Changing a nanobody against a bacterial CRM domain-containing protein

The target, a bacterial CRM domain-containing protein: MPLTPKQKQTLKAQAHALHPIVLIGNNGFTDNVKKEIETGLEAHELIKIRMQQTDRESRKETFKMICDTVHAEAIQLVGKVGILYRESARKNKVKK

The starting nanobody, numbered sequentially like the target: QVQLVESGGGLVQAGGSLRLSCAASGRTFSTYIMAWFRQAPGKEREFVAAVSRRGVAVYADSVKGRFTISRDNAKNTVFLQMNSLKPEDTAVYYCAAVDPDYSFLREERYRYWGQGTQVTVSS

Here is the predicted structure of the unmutated complex.
Amino acid sequence: MPLTPKQKQTLKAQAHALHPIVLIGNNGFTDNVKKEIETGLEAHELIKIRMQQTDRESRKETFKMICDTVHAEAIQLVGKVGILYRESARKNKVKK
Amino acid sequence: QVQLVESGGGLVQAGGSLRLSCAASGRTFSTYIMAWFRQAPGKEREFVAAVSRRGVAVYADSVKGRFTISRDNAKNTVFLQMNSLKPEDTAVYYCAAVDPDYSFLREERYRYWGQGTQVTVSS
């Protein structure tokens, strides 16, 4: 289900203290990076990632495509740090 | 407003290669995420690959390592280089465009579709 604006604000606040758990290096959005992100989302639901790309617009597009690929909500992107959220399969997922 | 025409399909033996092209005409090709989808007889159409406006590429698991999507914004063209082809890759391949504000995986969000090009991989 899509997040309300209020839910996004709460998640932004919660994410402030998080450290990046996935680094996206010079090789970009690889299969291994995808697997790391999936594992992190399943374990923590709210995660922070860091992208090393120097081009700001490429980082925006990379972050968007990551979130789409792993079916996560894009919570925030500031500089090289992206915050994404996905409900875990173990946490009260409701089919519609 | 945007017209997409695929070409480069054909018959090829397993293990071979093909390069598909998708020529775009009309407005603002460079503002869309471009993608390839494919549909085998009797199956639902499925996502193959997408490329962002600035060249960030994503692939379906079934084609990773074998297919490469790219785009040339100056020529309004999208390419799909297909290597190590398998009989399972046999399908009509469609080029499509979607607004970057939507998920590129949401097939119903794609506004512009080509008419398709047939790829047949014989064993």
């Amino acid at each position: 289900m899509p997040l309300t604006p209020k839910q996004k604000q709460t998640l932004k606040a919660q994410a402030h203290a998080l450290h990046p758990i996935v680094l996206i290096g010079n090789n970009g959005f690889t299969d291994n990076v995808k697997k790391e992100i999936e594992t992190g989302l399943e374990a923590h639901e709210l995660i922070k990632i860091r992208m090393q790309q120097t081009d700001r617009e490429s980082r925006k597009e990379t972050f968007k495509m990551i979130c789409d690929t792993v079916h996560a909500e894009a919570i925030q992107l500031v500089g090289k740090v992206g915050i994404l959220y996905r409900e875990s399969a173990r946490k009260n997922k409701v089919k519609k | 407003q945007v017209q997409l025409v695929e070409s480069g399909g054909g018959l090829v033996q397993a293990g071979g290669s093909l390069r598909l092209s998708c020529a775009a005409s009309g407005r603002t090709f460079s503002t869309y995420i471009m993608a390839w989808f494919r549909q085998a007889p009797g199956k639902e159409r499925e996502f193959v690959a997408a490329v962002s406006r600035r060249g960030v590429a994503v692939y379906a698991d079934s084609v990773k390592g074998r297919f490469t999507i790219s785009r040339d914004n100056a020529k309004n063209t999208v390419f799909l280089q297909m290597n190590s082809l398998k009989p399972e890759d046999t399908a009509v391949y469609y080029c499509a465009a979607v607004d970057p504000d939507y998920s590129f995986l949401r097939e119903e969000r794609y506004r512009y579709w080509g008419q398709g090009t047939q790829v047949t991989v014989s064993s």

All structures and binding effects described here come from computation rather than measurement.

In the first round, T31K with S103P and E107T is predicted to be unfavorable for binding. Only S103, in the binder's CDR3, has a steady contact to lose, against target D68. Proline may distort that loop, but the variant cannot be placed reliably, and the starting design remains the parent.

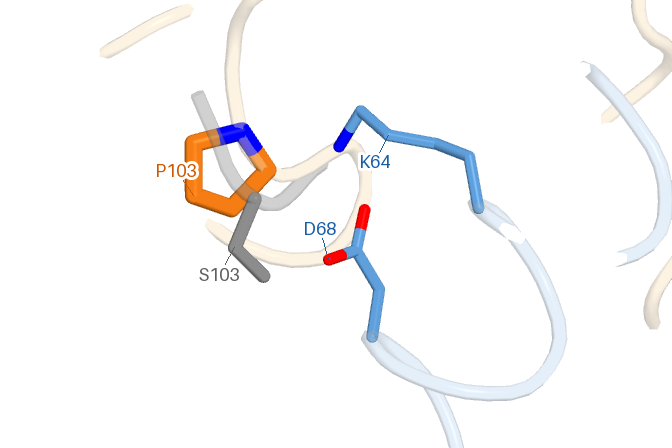
S103P near target K64 and D68, with the old side chain gray, the new one orange and target residues blue. The close-ups each come from a single predicted structure, whose polar contacts are dashed; the discussion ignores those that don't recur across predictions.

For the R53M, V56E, P100R variant, we'd expect binding to be much weaker than the parent's. In the parent's CDR2, R53 forms a salt bridge with target E61 and V56 rests against target T62 and M65, while P100 in CDR3 makes a backbone hydrogen bond to target K64. The variant's position is uncertain, though glutamate seems poorly suited to a largely nonpolar patch.

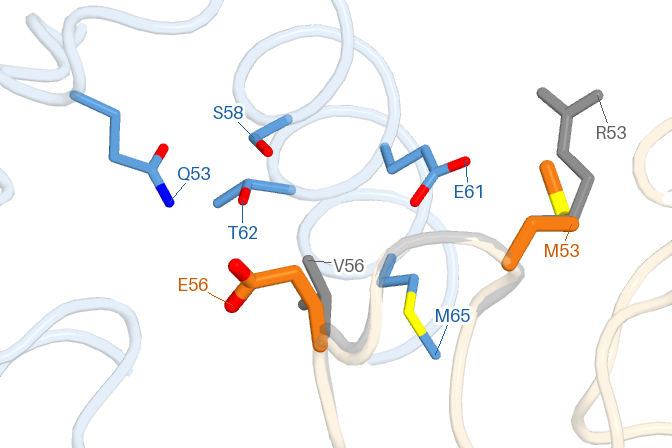
V56E and R53M laid onto the parent's pose, near target S58, E61, T62 and M65.

Summary for R54N with V56Y: a large predicted setback. The parent's R54 lies along target E57 and E61, with a backbone hydrogen bond to the latter. Asparagine shortens it and removes a charge that suits those acids, while tyrosine may crowd target T62 and M65. No dependable structure shows which matters more.

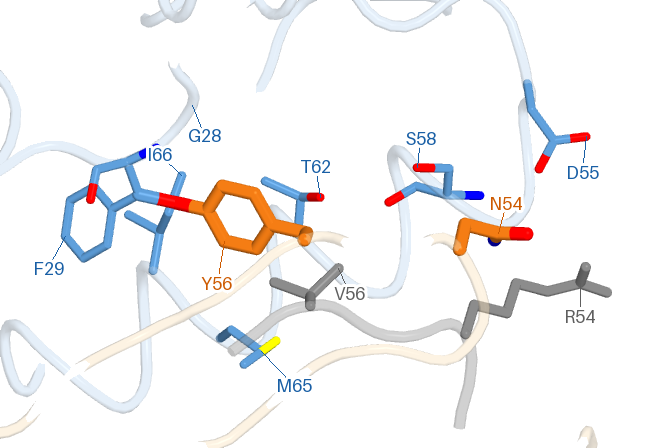
V56Y and R54N near target F29, D55, S58, T62 and M65.

A50V with S103Y is predicted to be strongly unfavorable. The binder's A50, in CDR2, only grazes target M65, and its S103 sits against target D68. Both changes add bulk, so crowding is plausible, but the modelled complex is too uncertain to show it.

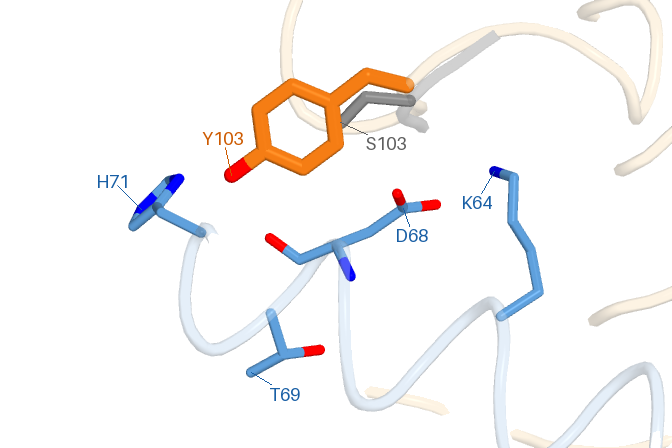
S103Y laid onto the parent's pose, near target K64, D68, T69 and H71.

With A50W and R53Y, we'd expect much weaker binding than the parent's. Tryptophan puts a large ring where alanine just reaches target M65, and tyrosine gives up the salt bridge to target E61. Again no convincing complex emerges, so the two effects cannot be separated.

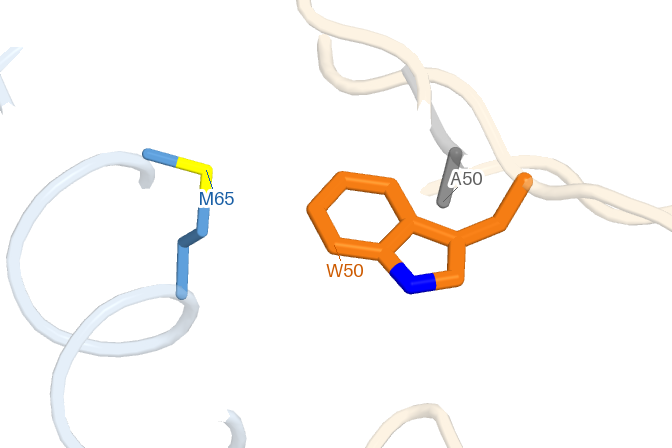
A50W beside target M65.

Summary for R53Y with V56M: a large predicted improvement, and the new parent. The binder's M56 keeps valine's contacts with target T62 and M65 and also reaches target F29, as a long, flexible, nonpolar side chain can. Its Y53 only brushes target E61, but neighboring R54 now forms a salt bridge to that glutamate and touches target S58. R53Y is evidently tolerable here, which points to A50W as the likelier problem in the previous round.

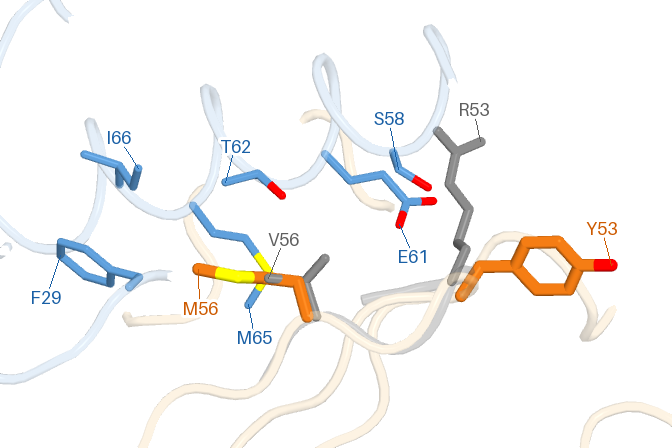
V56M and R53Y near target F29, S58, E61, T62 and M65.

R54L with F104Y is predicted to be strongly unfavorable. The binder's L54 still lies against target E57, S58 and E61 and keeps the backbone hydrogen bond, but loses arginine's salt bridges to target D55 and E61. In CDR3, Y104 retains phenylalanine's contacts with target M65 and D68 and adds a hydrogen bond to target T69. The lost charge pairing probably outweighs anything that bond offers.

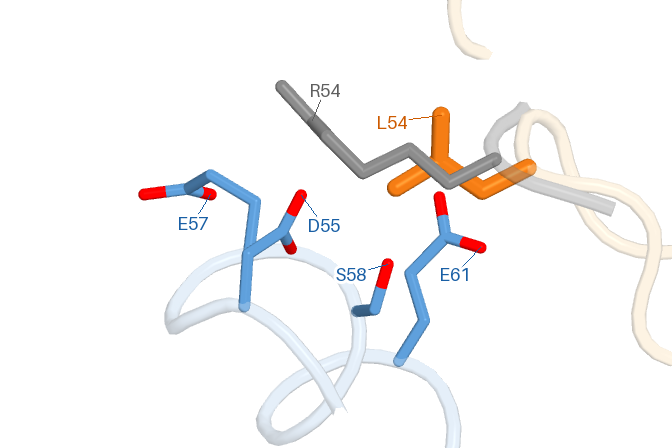
R54L among target D55, E57, S58 and E61.

For the V58I, Y102F, S103N variant, we'd expect binding to be stronger than the parent's, and it becomes the new parent. In CDR2, I58 touches target F29 where valine touched target M65. The binder's F102 keeps the backbone hydrogen bond to target K64, and N103 stays against target D68. Elsewhere in the binder, I33 of CDR1 meets target M65, and F104 gains a backbone hydrogen bond to target D68. A snugger fit may explain the gain, though no single change can claim it.

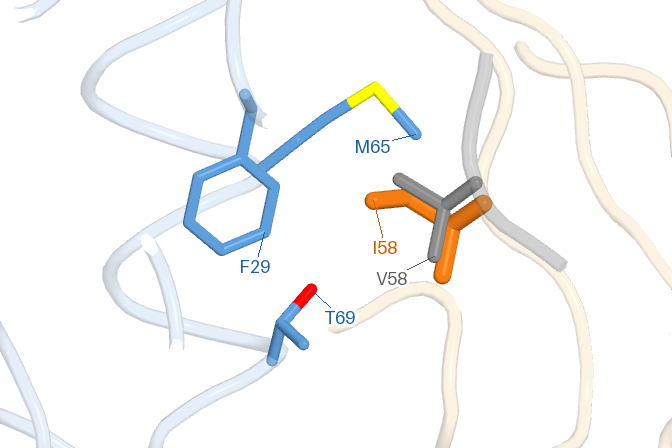
V58I near target F29, M65 and T69.

Summary for R54L, V98I and E107T: a large predicted setback. The binder's CDR3 positions 98 and 107 make no steady target contact before or after. Its L54 loses the salt bridge to target E61 and the contact with target S58, although I58 gains one with target M65. R54L has now fared badly with different companions, suggesting that this acidic surface needs the positive charge.

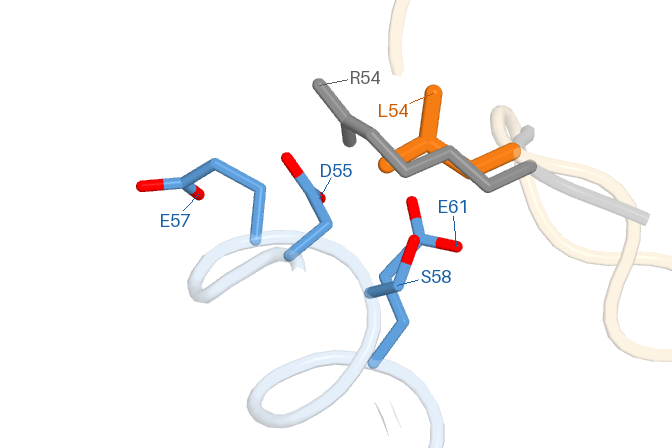
R54L beside target D55, E57, S58 and E61.

M56V with D101E is predicted to be unfavorable. Valine holds target T62 and M65 but no longer reaches target F29, while CDR3 position 101 only skims target K64 with either acid. The binder's I58 gains target M65, but R54 leaves target S58, and framework D61 comes near the like charge of target D31. The shorter reach at 56 is the likeliest cause.

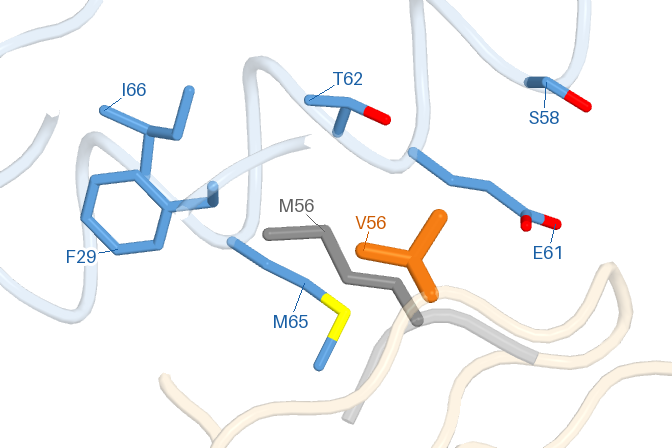
M56V near target F29, T62 and M65.

For Y53R with M56V, we'd expect binding to be far weaker than the parent's. Valine again falls short of target F29, and the restored R53 hardly meets target E61. The binder's R54 loses its salt bridge to that glutamate and its contact with target S58, while I33 leaves target M65. New contacts from binder I58 to target M65 and binder L105 to target T69 apparently do not compensate. The drop exceeds the previous round's, hinting that tyrosine at 53 helps indirectly, perhaps by positioning R54.

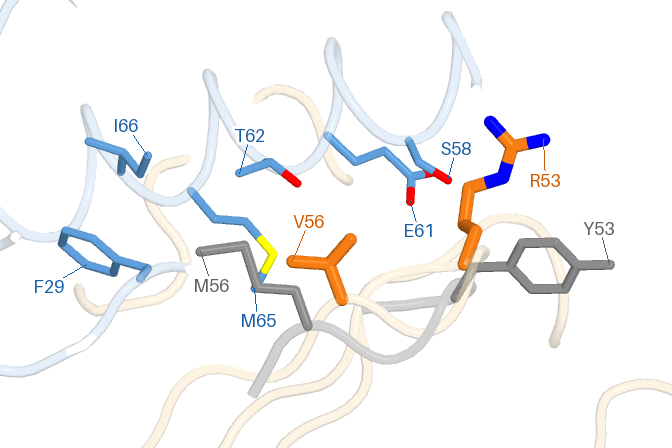
M56V and Y53R near target F29, S58, E61, T62 and M65.

Summary for Y53F, D101G and L105D: a large predicted setback. All three parent residues touch the target only lightly: Y53 at E61, D101 at K64, and L105 at D68, T69 and H71. Glycine could loosen CDR3 and the new aspartate could repel target D68, but without a trustworthy structure the contacts do not explain the result.

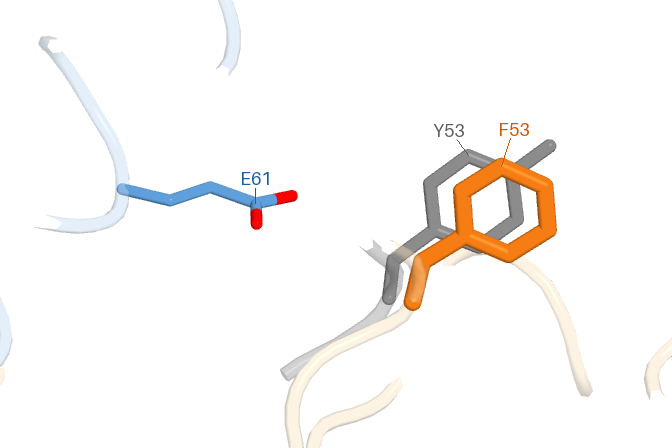
Y53F laid onto the parent's pose, beside target E61.

D101N with F102L is predicted to be neutral for binding, and the parent is kept. The binder's N101 grazes target K64 as aspartate did, and L102 preserves the hydrogen bond to it. That bond comes from the backbone, which probably explains why tyrosine, phenylalanine and leucine all support it.

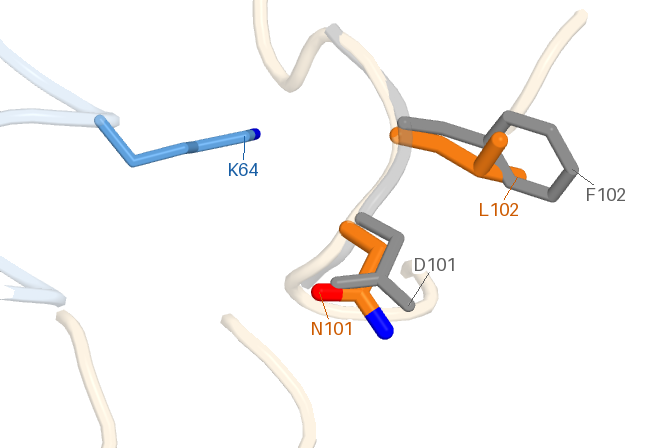
F102L and D101N beside target K64.

With A50R and P100G, we'd expect much weaker binding than the parent's. Arginine brings bulk and charge to the binder's small site near target M65. Glycine may make CDR3 too flexible where proline's backbone bonds to target K64. Both ideas are tentative, since the variant finds no reliable placement.

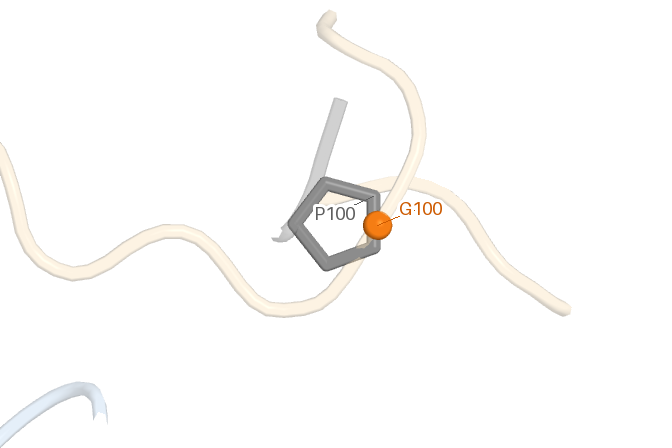
P100G laid onto the parent's pose, with no target residue close enough to draw.

Summary for R54N with L105P: a large predicted setback. Asparagine cannot reproduce the salt bridge from binder R54 to target E61, and proline constrains CDR3 near target D68, T69 and H71. The complex is poorly defined, but the result fits the other losses of this arginine.

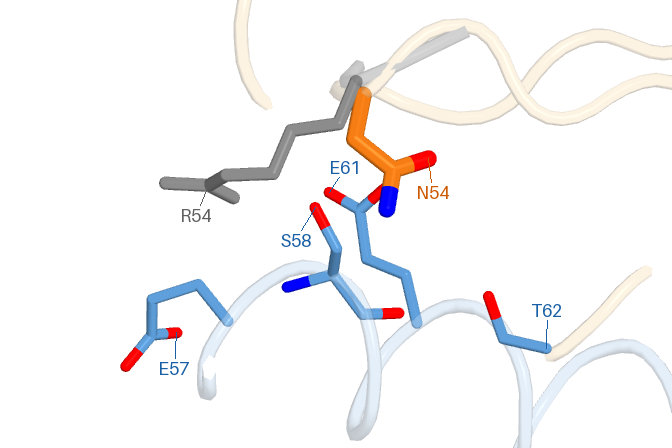
R54N laid onto the parent's pose, near target E57, S58, E61 and T62.

S52D with Y53R and P100L is predicted to be strongly unfavorable. The parent's S52, in CDR2, nestles against target E61 and hydrogen bonds to it, so aspartate would probably set acid against acid. The variant also gives up the tyrosine beside that glutamate and the proline at target K64, and its uncertain placement leaves the cause open.

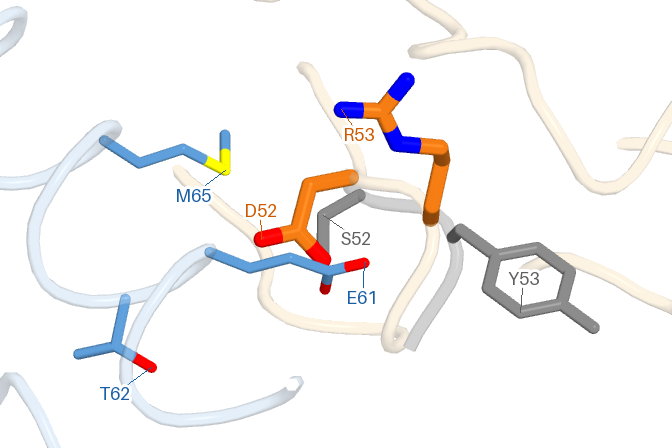
S52D and Y53R laid onto the parent's pose, near target E61, T62 and M65.

For the S52V, F104Y, L105P variant, we'd expect binding to be far weaker than the parent's. Valine lacks the hydroxyl that serine offers target E61. Proline may bend the binder's backbone next to position 104, which covers target M65 and bonds to target D68. No credible complex is obtained to test either explanation.

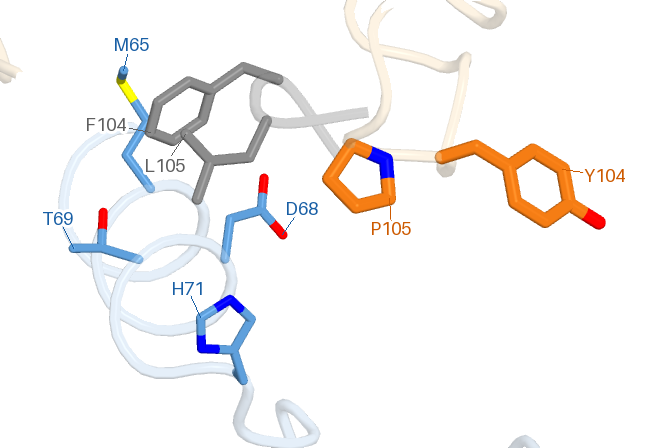
F104Y and L105P laid onto the parent's pose, near target M65, D68, T69 and H71.

Summary for P100F with R106S: a predicted improvement, and the new parent. The binder's F100 keeps the backbone hydrogen bond to target K64 and now also lies against target E61 and K64, whose carbon stems can support an aromatic ring. CDR3 position 106 makes no steady contact either way, and binder R54 loses its touch on target S58. The ring is the likelier source of the gain, although it is not tested alone.

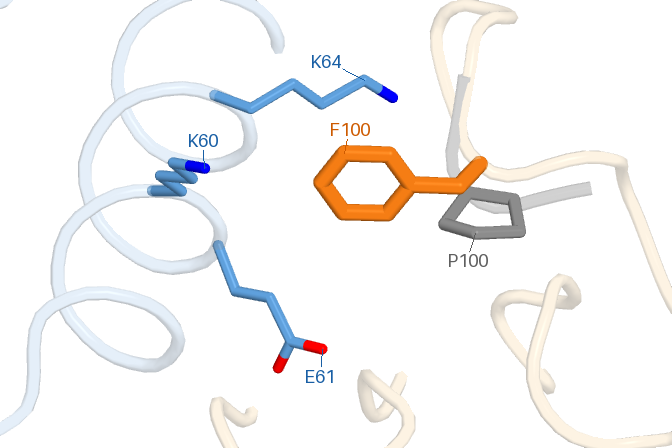
P100F near target K60, E61 and K64.

This variant is the best overall, carrying R53Y, V56M, V58I, P100F, Y102F, S103N and R106S. It is predicted to bind far better than the starting design, with moderate confidence in the modelled interface.

Its sequence: QVQLVESGGGLVQAGGSLRLSCAASGRTFSTYIMAWFRQAPGKEREFVAAVSYRGMAIYADSVKGRFTISRDNAKNTVFLQMNSLKPEDTAVYYCAAVDFDFNFLSEERYRYWGQGTQVTVSS

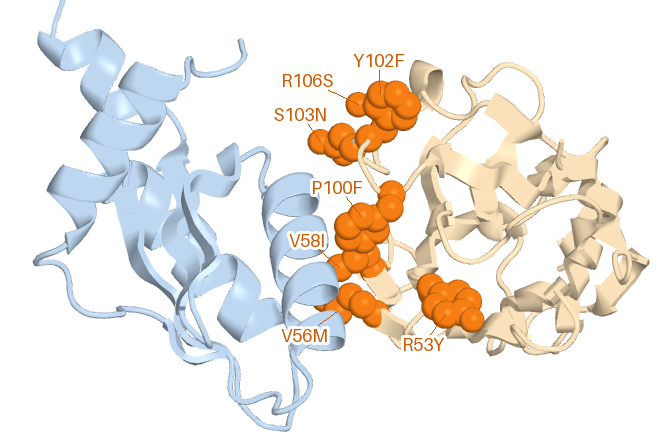
The final complex, with the target pale blue, the binder pale orange and side chains that differ from the start as orange spheres.

The predictions favor a binder that surrounds target E61, using a small hydrogen-bonding serine at 52, a positively charged arginine at 54 and an aromatic ring at 100, with tyrosine alongside at 53. For target F29, T62 and M65 they favor nonpolar side chains: flexible methionine at binder position 56, isoleucine at 33 and 58, and phenylalanine at 104. Target K64 and D68 take backbone hydrogen bonds from binder positions 100, 102 and 104, with some freedom of side chain at 102, and a modest polar residue at 103 suits target D68. The binder's framework K64 adds a salt bridge to target D31.

The predictions argue against replacing binder S52 or R54, enlarging A50, putting valine, glutamate or tyrosine at 56, or introducing proline at 103 or 105 or glycine at 100 or 101. Each of these is seen only alongside other changes, so the best-supported cautions are those repeated with interpretable contacts: avoid losing the charge at 54 or the reach at 56.